The target was a DUF739 family protein from Limosilactobacillus: MVYLIFNYDKLKDRMQQLRYNQVSLAKATNIERVTLNQKINNRIMFKQDEILSIANALDIGSDEIGVYFFTLVVKKR

The starting binder was a nanobody (VHH) of 115 residues: QLQLVESGGGLVQAGGSMRLSCAASRNVENYRMGWHRQAPGKQRELVAKIIRGLPSYADSVKGRFTISRDNTKNTVYLQMNSLKVEDTAVYYCAASRGVFKPWYWGQGTQVTVSS

In silico complex, binder last:
Amino acid sequence: MVYLIFNYDKLKDRMQQLRYNQVSLAKATNIERVTLNQKINNRIMFKQDEILSIANALDIGSDEIGVYFFTLVVKKR
Amino acid sequence: QLQLVESGGGLVQAGGSMRLSCAASRNVENYRMGWHRQAPGKQRELVAKIIRGLPSYADSVKGRFTISRDNTKNTVYLQMNSLKVEDTAVYYCAASRGVFKPWYWGQGTQVTVSS
Repeated sequence: MVYLIFNYDKLKDRMQQLRYNQVSLAKATNIERVTLNQKINNRIMFKQDEILSIANALDIGSDEIGVYFFTLVVKKR
Repeated sequence: QLQLVESGGGLVQAGGSMRLSCAASRNVENYRMGWHRQAPGKQRELVAKIIRGLPSYADSVKGRFTISRDNTKNTVYLQMNSLKVEDTAVYYCAASRGVFKPWYWGQGTQVTVSS
């Protein structure tokens, strides 16, 4: 089984810029609050429709989705 | 249906200032609002946008242009300072419900900067 861990620092920074916290983002995207927390903490994966809903709320264009949602954890050099 | 009406365009000397206004026909608090421009023979380009109070700008206008909104008047403004001849274009007000949703467009207002 392959385990993927993503770095969501850019997503968190974008949330702060737009004055979202996890509670208000969950409300704006109609994603359950607990589920959003688990996904941001790499406990479960985002669904495609959730990525699009969050991207819409945070004004993330389709060409930027990769850096916000698919940045793998960087290995130590 | 959302209607957008631009005003404030015209002729201005290089180095001058101009303020564009965009009146919306209904409440647009939940819309992302922006200004685009199209110079002759060029593609329409984003100049400025404002989303939940956060402005952003094209590199060519940073420090010279300021976008703002007055939700009580359903109006978005573009303050343009230190105008250059290359700022000559038709300026369009735009609104969208989301980044993957279509833009609603105004008819545009001509801005001409003379040297």

The site combined two stretches of the target, one around Gln17 to Tyr20 and the other from Leu52 to Ser62, each part helix and part loop. At the start, the binder's CDR2 lay against the first stretch and CDR3 against the second, while binder Arg32 and Lys49 formed salt bridges with target Asp59. Numbering runs sequentially along each chain, not by an antibody scheme. All structures were modelled, and every effect on binding was predicted from them rather than measured.

## Step 1: Gly53Tyr

Gly53Tyr did essentially nothing to predicted binding relative to the starting design. This CDR2 glycine had no lasting contact with the target, whereas the tyrosine rested against target Arg19. The extra contact apparently added little, and the starting sequence remained the working design.

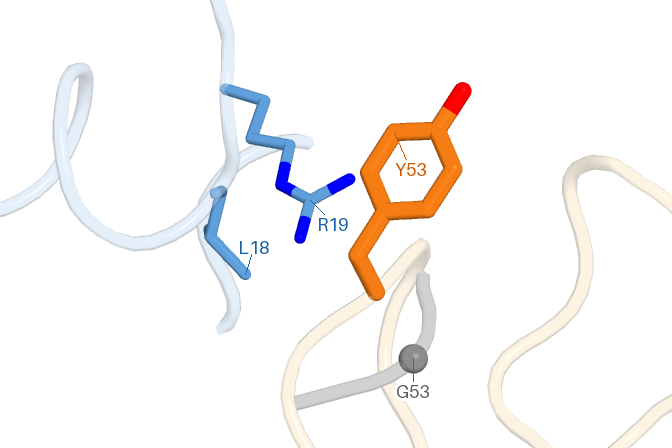
Gly53Tyr near target Leu18 and Arg19, with the old side chain in gray, the new one in orange and target residues in blue. These views use one predicted model apiece and draw its polar contacts as dashes; the text counts only contacts that most of the models share.

## Step 2: Ile51Lys, Val99Tyr, Phe100Asp

In silico, affinity declined with Ile51Lys, Val99Tyr and Phe100Asp together. Binder Ile51 had contacted target Leu18 and Asp59, Val99 had lain along target Asn56, Asp59 and Ile60, and Phe100 had covered target Leu52, Ala55 and Ser62. The variant could not be placed reliably. Putting charges at hydrophobic contacts may have hurt, but no single change could be blamed.

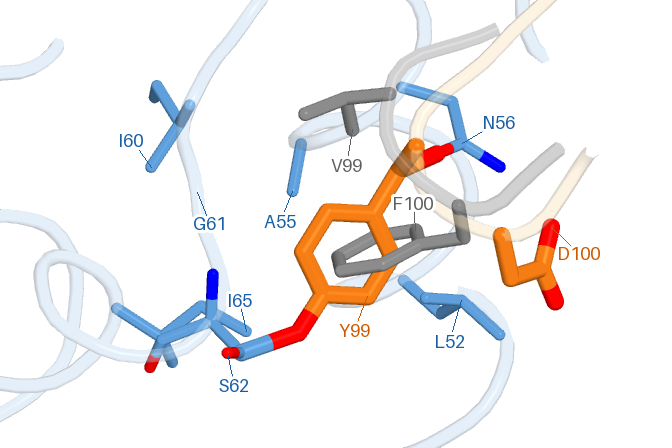
Val99Tyr and Phe100Asp beside target Leu52, Ala55, Asn56, Ile60 and Ser62.

## Step 3: Val99Arg

The predicted outcome of Val99Arg for target engagement was an improvement. In CDR3, arginine kept valine's backbone hydrogen bond to target Asn56 and its packing against Asn56, Asp59 and Ile60. It added a backbone-to-backbone bond with Asn56, contact with Gly61 and a salt bridge to Asp59. Next door, binder Phe100 gained a backbone bond to target Asn56 and left target Leu52.

Arginine probably suited this spot because its long stem could pack while its charged tip met the carboxylate. The change was kept.

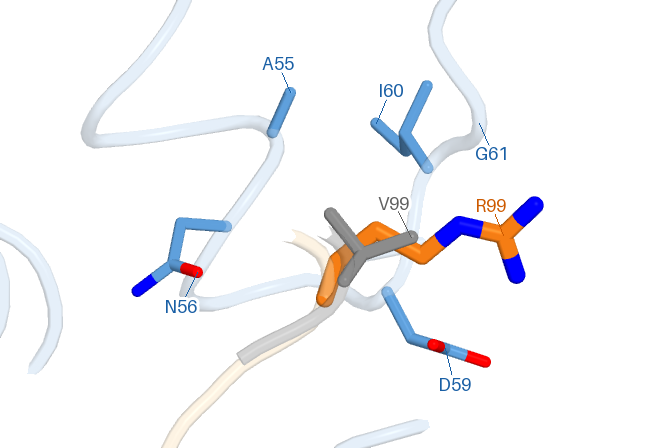
Val99Arg with target Asn56, Asp59, Ile60 and Gly61.

## Step 4: Lys101Asn

Modelled binding by the Lys101Asn variant surpassed that of the working design. The CDR3 lysine had only grazed target Asn56, whereas asparagine hydrogen-bonded to it. A short amide can both donate and accept hydrogen bonds, and its particular shape may have matched the target's amide well. This change was carried forward too.

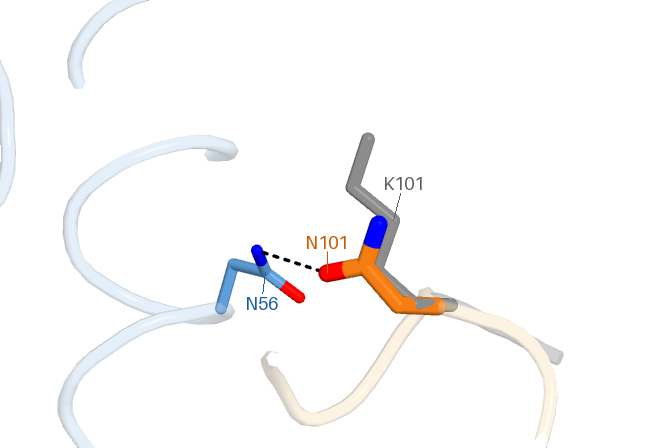
Lys101Asn next to target Asn56.

## Step 5: Arg32His

In terms of predicted binding, Arg32His was neither a gain nor a loss. This CDR1 position gave up its salt bridge to target Asp59, and histidine instead leaned on that residue and hydrogen-bonded to the backbone of target Ala57. The trade seemed about even, and the working design kept its arginine.

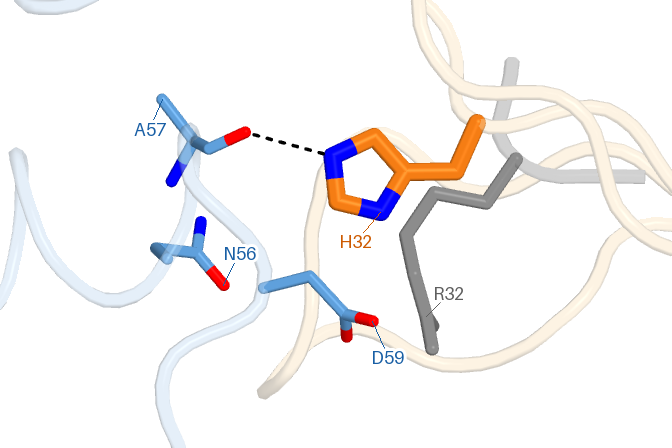
Arg32His with target Asn56, Ala57 and Asp59.

## Step 6: Val28Ile, Arg32His, Ile51Val

Together, Val28Ile, Arg32His and Ile51Val improved computed binding. Binder position 28, in CDR1, had no persistent target contact with either side chain. His32 made the same trade as before, and Val51 touched target Leu18 and Asp59 just as isoleucine had.

Since Arg32His alone had been neutral, the gain presumably involved the other changes or the combination, though the contacts did not show how. All three entered the working design.

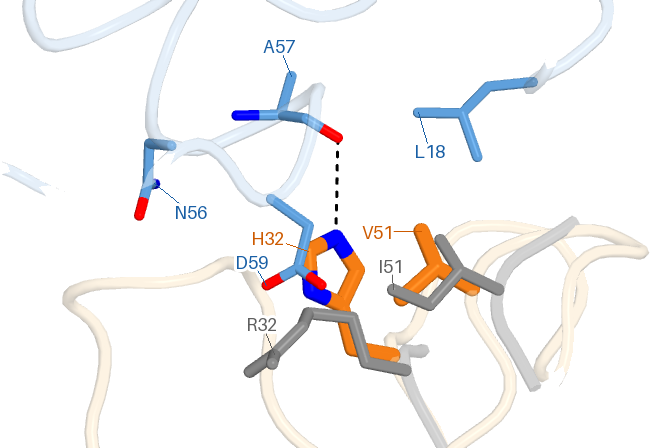
Ile51Val and Arg32His near target Leu18, Ala57 and Asp59.

## Step 7: Ser56Asn, Arg99Val, Pro102Glu

With the binder changes Ser56Asn, Arg99Val and Pro102Glu, predicted affinity fell sharply. Binder positions 56 and 102 had no steady hold on the target before or after. Val99 retained only a backbone bond to target Asn56, losing arginine's packing and its salt bridge to Asp59. Binder His32 shifted its bond from target Ala57 to Asn56, and Phe100 traded target Ala55 for Leu52. Position 99 was the obvious suspect, but this step did not isolate it.

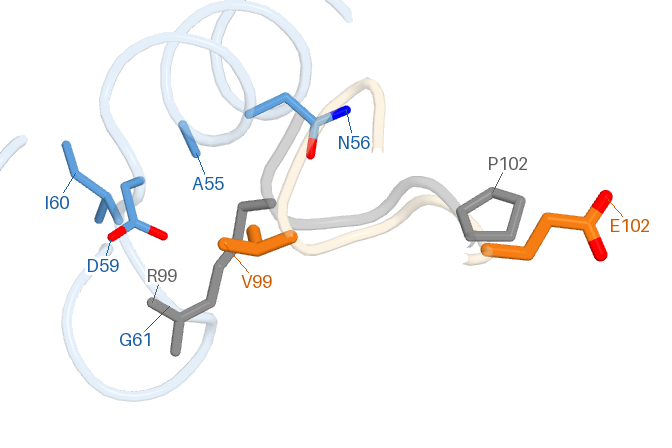
Arg99Val and Pro102Glu with target Asn56, Asp59 and Ile60.

## Step 8: Leu54Lys

Leu54Lys brought a loss in modelled engagement of the target. Either side chain at this CDR2 position lay against target Gln17 and Leu18, and binder Arg99 even picked up target Gly61, so lost contacts were not the explanation. A branched hydrophobic residue plausibly made a better neighbour for Leu18 than a flexible, charged one.

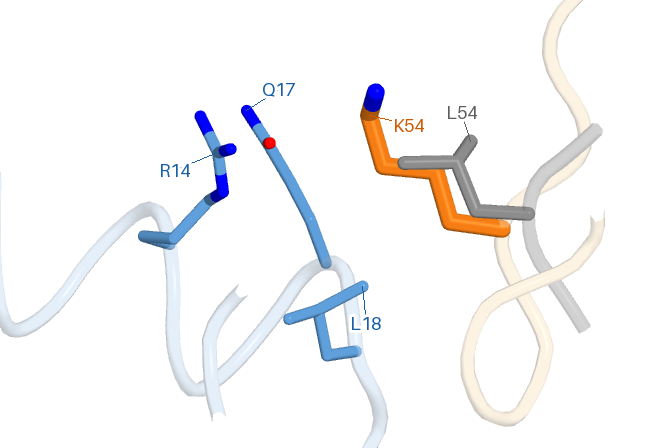
Leu54Lys beside target Arg14, Gln17 and Leu18.

## Step 9: Asn101Thr

Predicted binding by the Asn101Thr variant trailed that of the working design. Threonine still hydrogen-bonded to target Asn56, so simply having that bond did not account for asparagine's advantage. The amide's reach and geometry may have fitted better than a hydroxyl on a branched side chain.

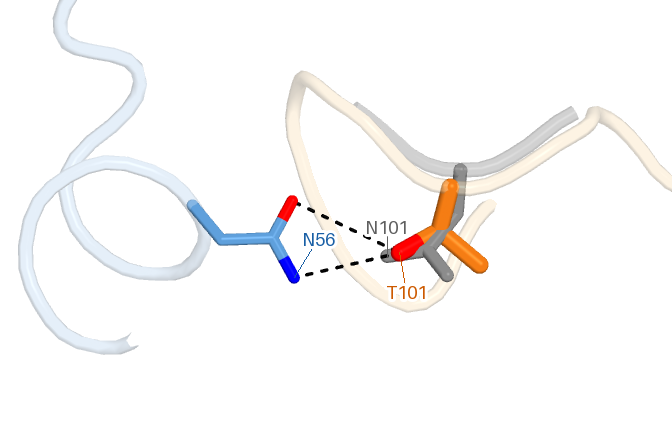
Asn101Thr next to target Asn56.

## Step 10: Arg52Phe, Leu54Ile, Phe100Asn

For computed binding, the combination of Arg52Phe, Leu54Ile and Phe100Asn was a large setback. Binder Arg52 had bonded to the backbone of target Leu18 and Arg19, Leu54 had rested on target Gln17 and Leu18, and Phe100 had covered target Ala55, Asn56 and Ser62. No dependable bound arrangement emerged for the variant. Disturbing both halves of the interface at once may have been too much.

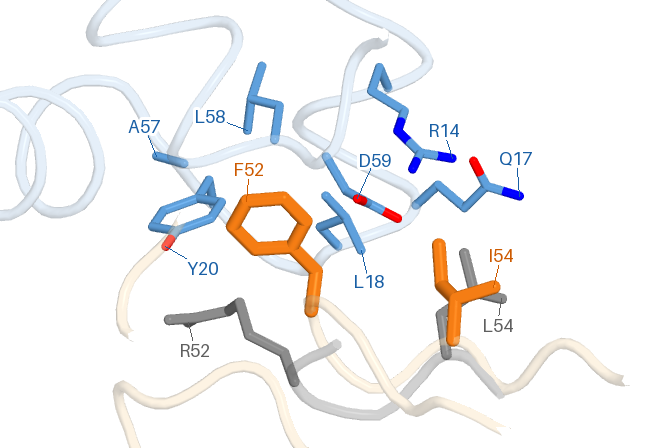
Arg52Phe and Leu54Ile, laid onto the earlier design's pose, near target Gln17, Leu18 and Tyr20.

## Step 11: Arg99Val

On its own, Arg99Val reduced predicted binding. Valine preserved the backbone bonds to target Asn56 and still touched Asn56 and Asp59, but lost the salt bridge, the bond to the Asp59 backbone and the contact with Ile60. Binder Arg52 also stopped packing against target Leu18.

This agreed with step 3. The loss was smaller than in step 7, suggesting that Ser56Asn or Pro102Glu had added to the damage there despite lacking direct contacts.

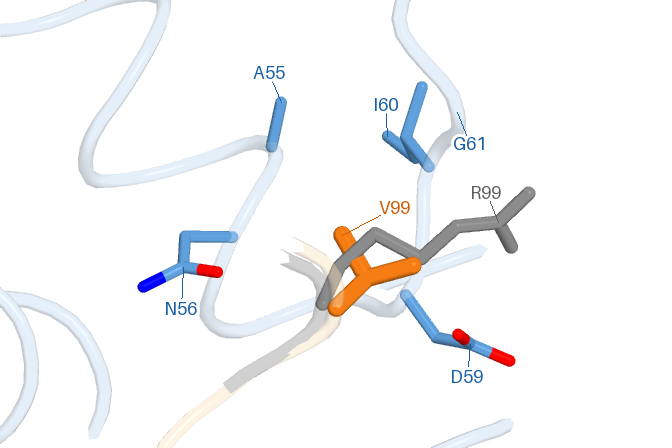
Arg99Val with target Asn56, Asp59 and Ile60.

## Step 12: Arg99Val, Asn101Gly, Pro102Glu

In silico, affinity dropped steeply with Arg99Val, Asn101Gly and Pro102Glu. These changes removed the side chains that had paired with target Asp59 and Asn56, and the variant's position on the target was left uncertain. The loss exceeded that of Arg99Val alone, perhaps partly because adding a glycine and removing a proline loosened CDR3.

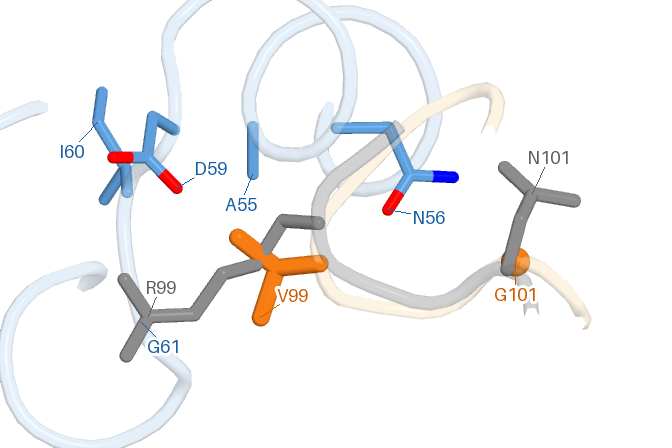
Arg99Val and Asn101Gly near target Ala55, Asn56 and Asp59.

## Step 13: His32Tyr, Gly98Gln, Arg99Leu

The computed outcome of His32Tyr, Gly98Gln and Arg99Leu was a large loss of engagement. Binder His32 had bonded to the backbone of target Ala57, Gly98 had skimmed target Asn56, and Arg99 had paired with target Asp59. With no trustworthy model of the new complex, crowding by the larger residues at 32 and 98 and the missing charge at 99 were only possible explanations.

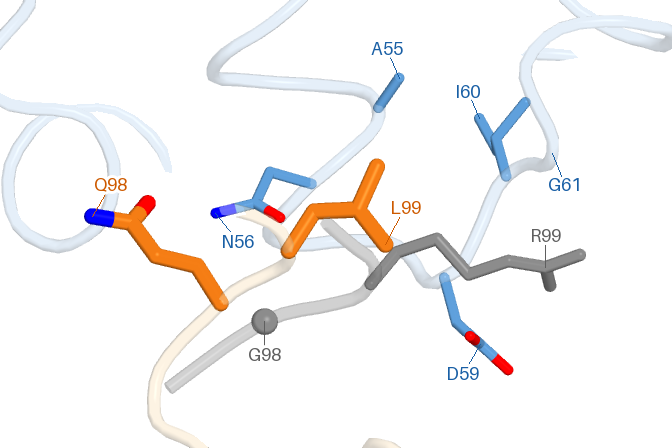
Arg99Leu and Gly98Gln, superimposed on the earlier design's pose, with target Asn56, Asp59 and Ile60.

## Step 14: His32Arg, Arg99Val, Asn101Tyr

With His32Arg, Arg99Val and Asn101Tyr, modelled binding lagged far behind the working design. Binder Arg32 regained its salt bridge to target Asp59 in place of histidine's contacts, while position 99 lost its own bridge. Tyr101 merely brushed target Asn56, where asparagine had hydrogen-bonded, and binder Arg52 lost its packing on target Leu18. Restoring a charge at 32 evidently could not make up for the rest.

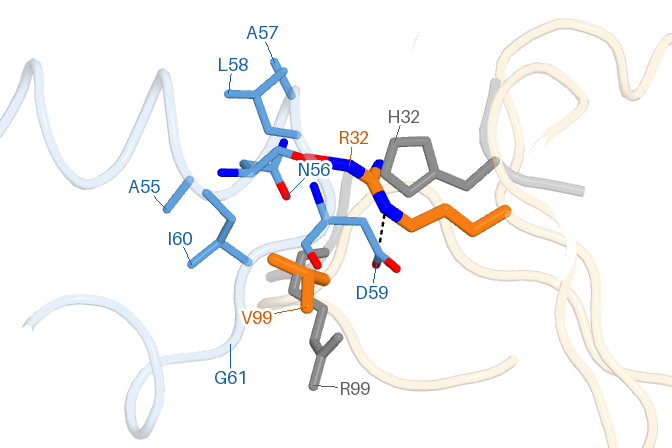
Arg99Val and His32Arg around target Asn56, Ala57 and Asp59.

## Step 15: Arg52Leu

In terms of predicted binding, Arg52Leu was a long way backward. Leucine at this binder CDR2 position kept the packing against target Leu18 and Tyr20, but could not supply arginine's hydrogen bonds to the backbone of Leu18 and Arg19. Those bonds were therefore the likely source of arginine's value. Backbone carbonyls are often exposed where a helix gives way to a loop, and they make good partners for a guanidinium group.

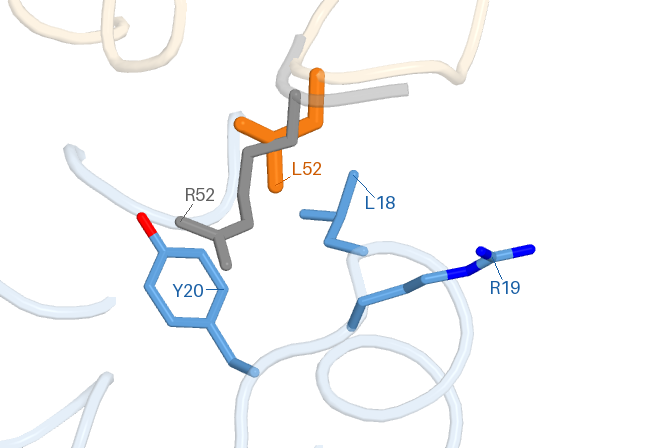
Arg52Leu beside target Leu18, Arg19 and Tyr20.

## Step 16: Gly98Ala

Gly98Ala greatly reduced expected binding. The CDR3 glycine had hardly met target Asn56, whereas alanine sat against it. Binder His32 lost its bond to the backbone of target Ala57, while Arg99 gained contact with target Gly61. Even a methyl group may have been enough to alter the loop's shape or seating, so closer contact did not mean a better fit.

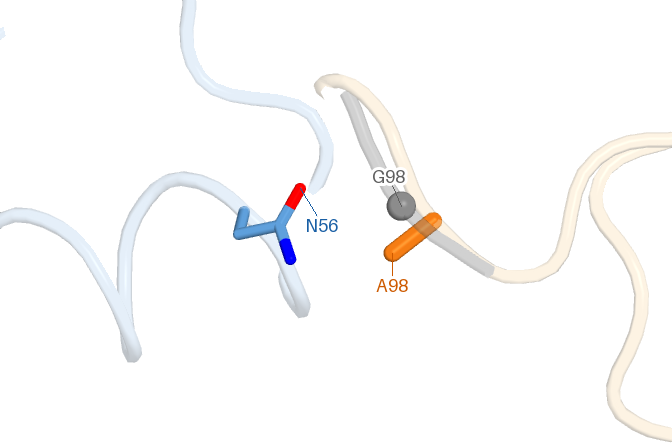
Gly98Ala next to target Asn56.

## Step 17: Arg99Tyr

The Arg99Tyr variant's computed affinity declined relative to the working design. Tyrosine kept the backbone bonds to target Asn56 and lay across Asp59, Ile60 and Gly61, and binder Phe100 regained target Leu52. However, the salt bridge and the bond to the backbone of target Asp59 were gone. As with valine, packing did not appear to replace arginine's polar interactions.

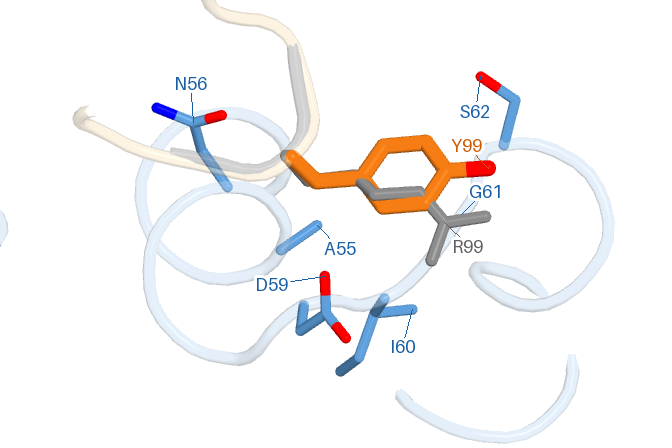
Arg99Tyr with target Asn56, Asp59, Ile60 and Gly61.

## Step 18: Phe100Tyr

The predicted outcome of Phe100Tyr was no real change in engagement. Tyrosine kept the contacts with target Ala55 and Asn56, and exchanged packing on Ser62 for hydrogen bonds to the backbone of Ile60 and Ser62. Binder Arg99 also reached target Gly61. The new bonds may only have repaid the cost of taking the hydroxyl out of water, and phenylalanine stayed.

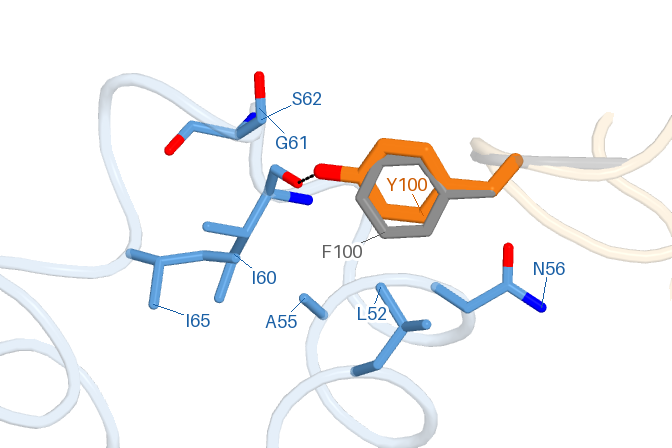
Phe100Tyr among target Ala55, Asn56, Ile60 and Ser62.

## Step 19: Lys49Phe

Modelled binding by the Lys49Phe variant fell far short of the working design. The CDR2 lysine had formed a salt bridge with target Asp59, which phenylalanine scarcely reached. That charge pair seemed important even with binder Arg99 available to the same aspartate.

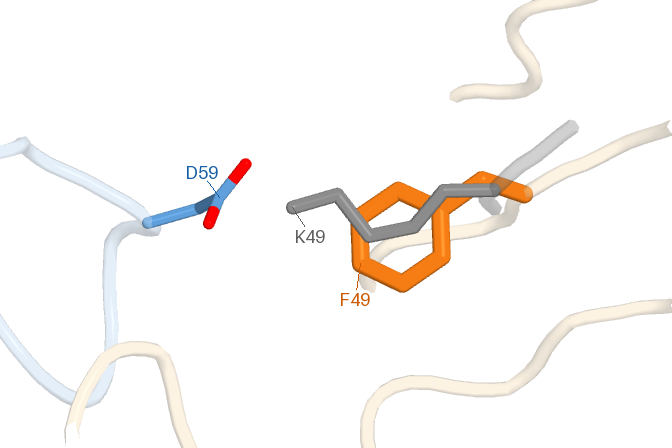
Lys49Phe next to target Asp59.

## The resulting design and what the site favored

The best design overall was the one from step 6: QLQLVESGGGLVQAGGSMRLSCAASRNIENYHMGWHRQAPGKQRELVAKIVRGLPSYADSVKGRFTISRDNTKNTVYLQMNSLKVEDTAVYYCAASRGRFNPWYWGQGTQVTVSS

It carried Val28Ile, Arg32His, Ile51Val, Val99Arg and Lys101Asn. It was predicted to bind far better than the starting nanobody, although its modelled interface was only moderately certain.

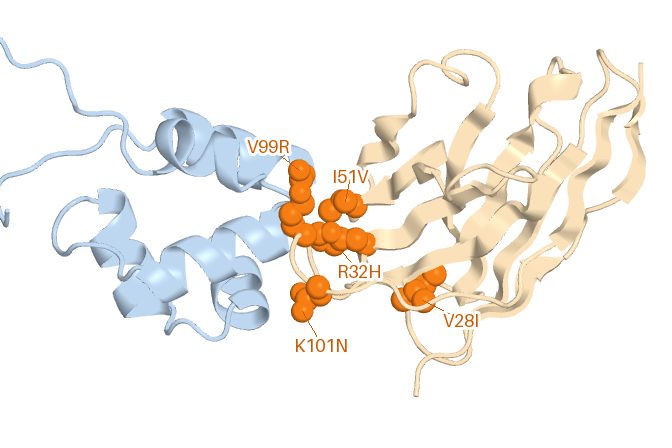
The whole final complex, with the target in pale blue, the binder in pale orange and side chains that differ from the start as orange spheres.

The predictions favored a binder that met target Asp59 with positive charge from Lys49 and Arg99, while position 32 did about equally well as histidine or arginine. At target Asn56, they favored backbone hydrogen bonds from binder positions 99 and 100, flanked by glycine at 98 and asparagine at 101. Either phenylalanine or tyrosine served at 100. Around target Leu18, they favored binder Arg52 as a donor to the target backbone and a hydrophobic leucine at 54. Valine at 51 completed that patch, though its own contribution, like that of Ile28, was never isolated.

The changes to avoid, by these predictions, were replacing binder Lys49, Arg52 or Arg99 with hydrophobic or aromatic residues, enlarging Gly98, putting lysine at 54, and swapping Asn101 even for threonine. Extra contact alone, as with tyrosine at 53 or 100, brought no predicted benefit.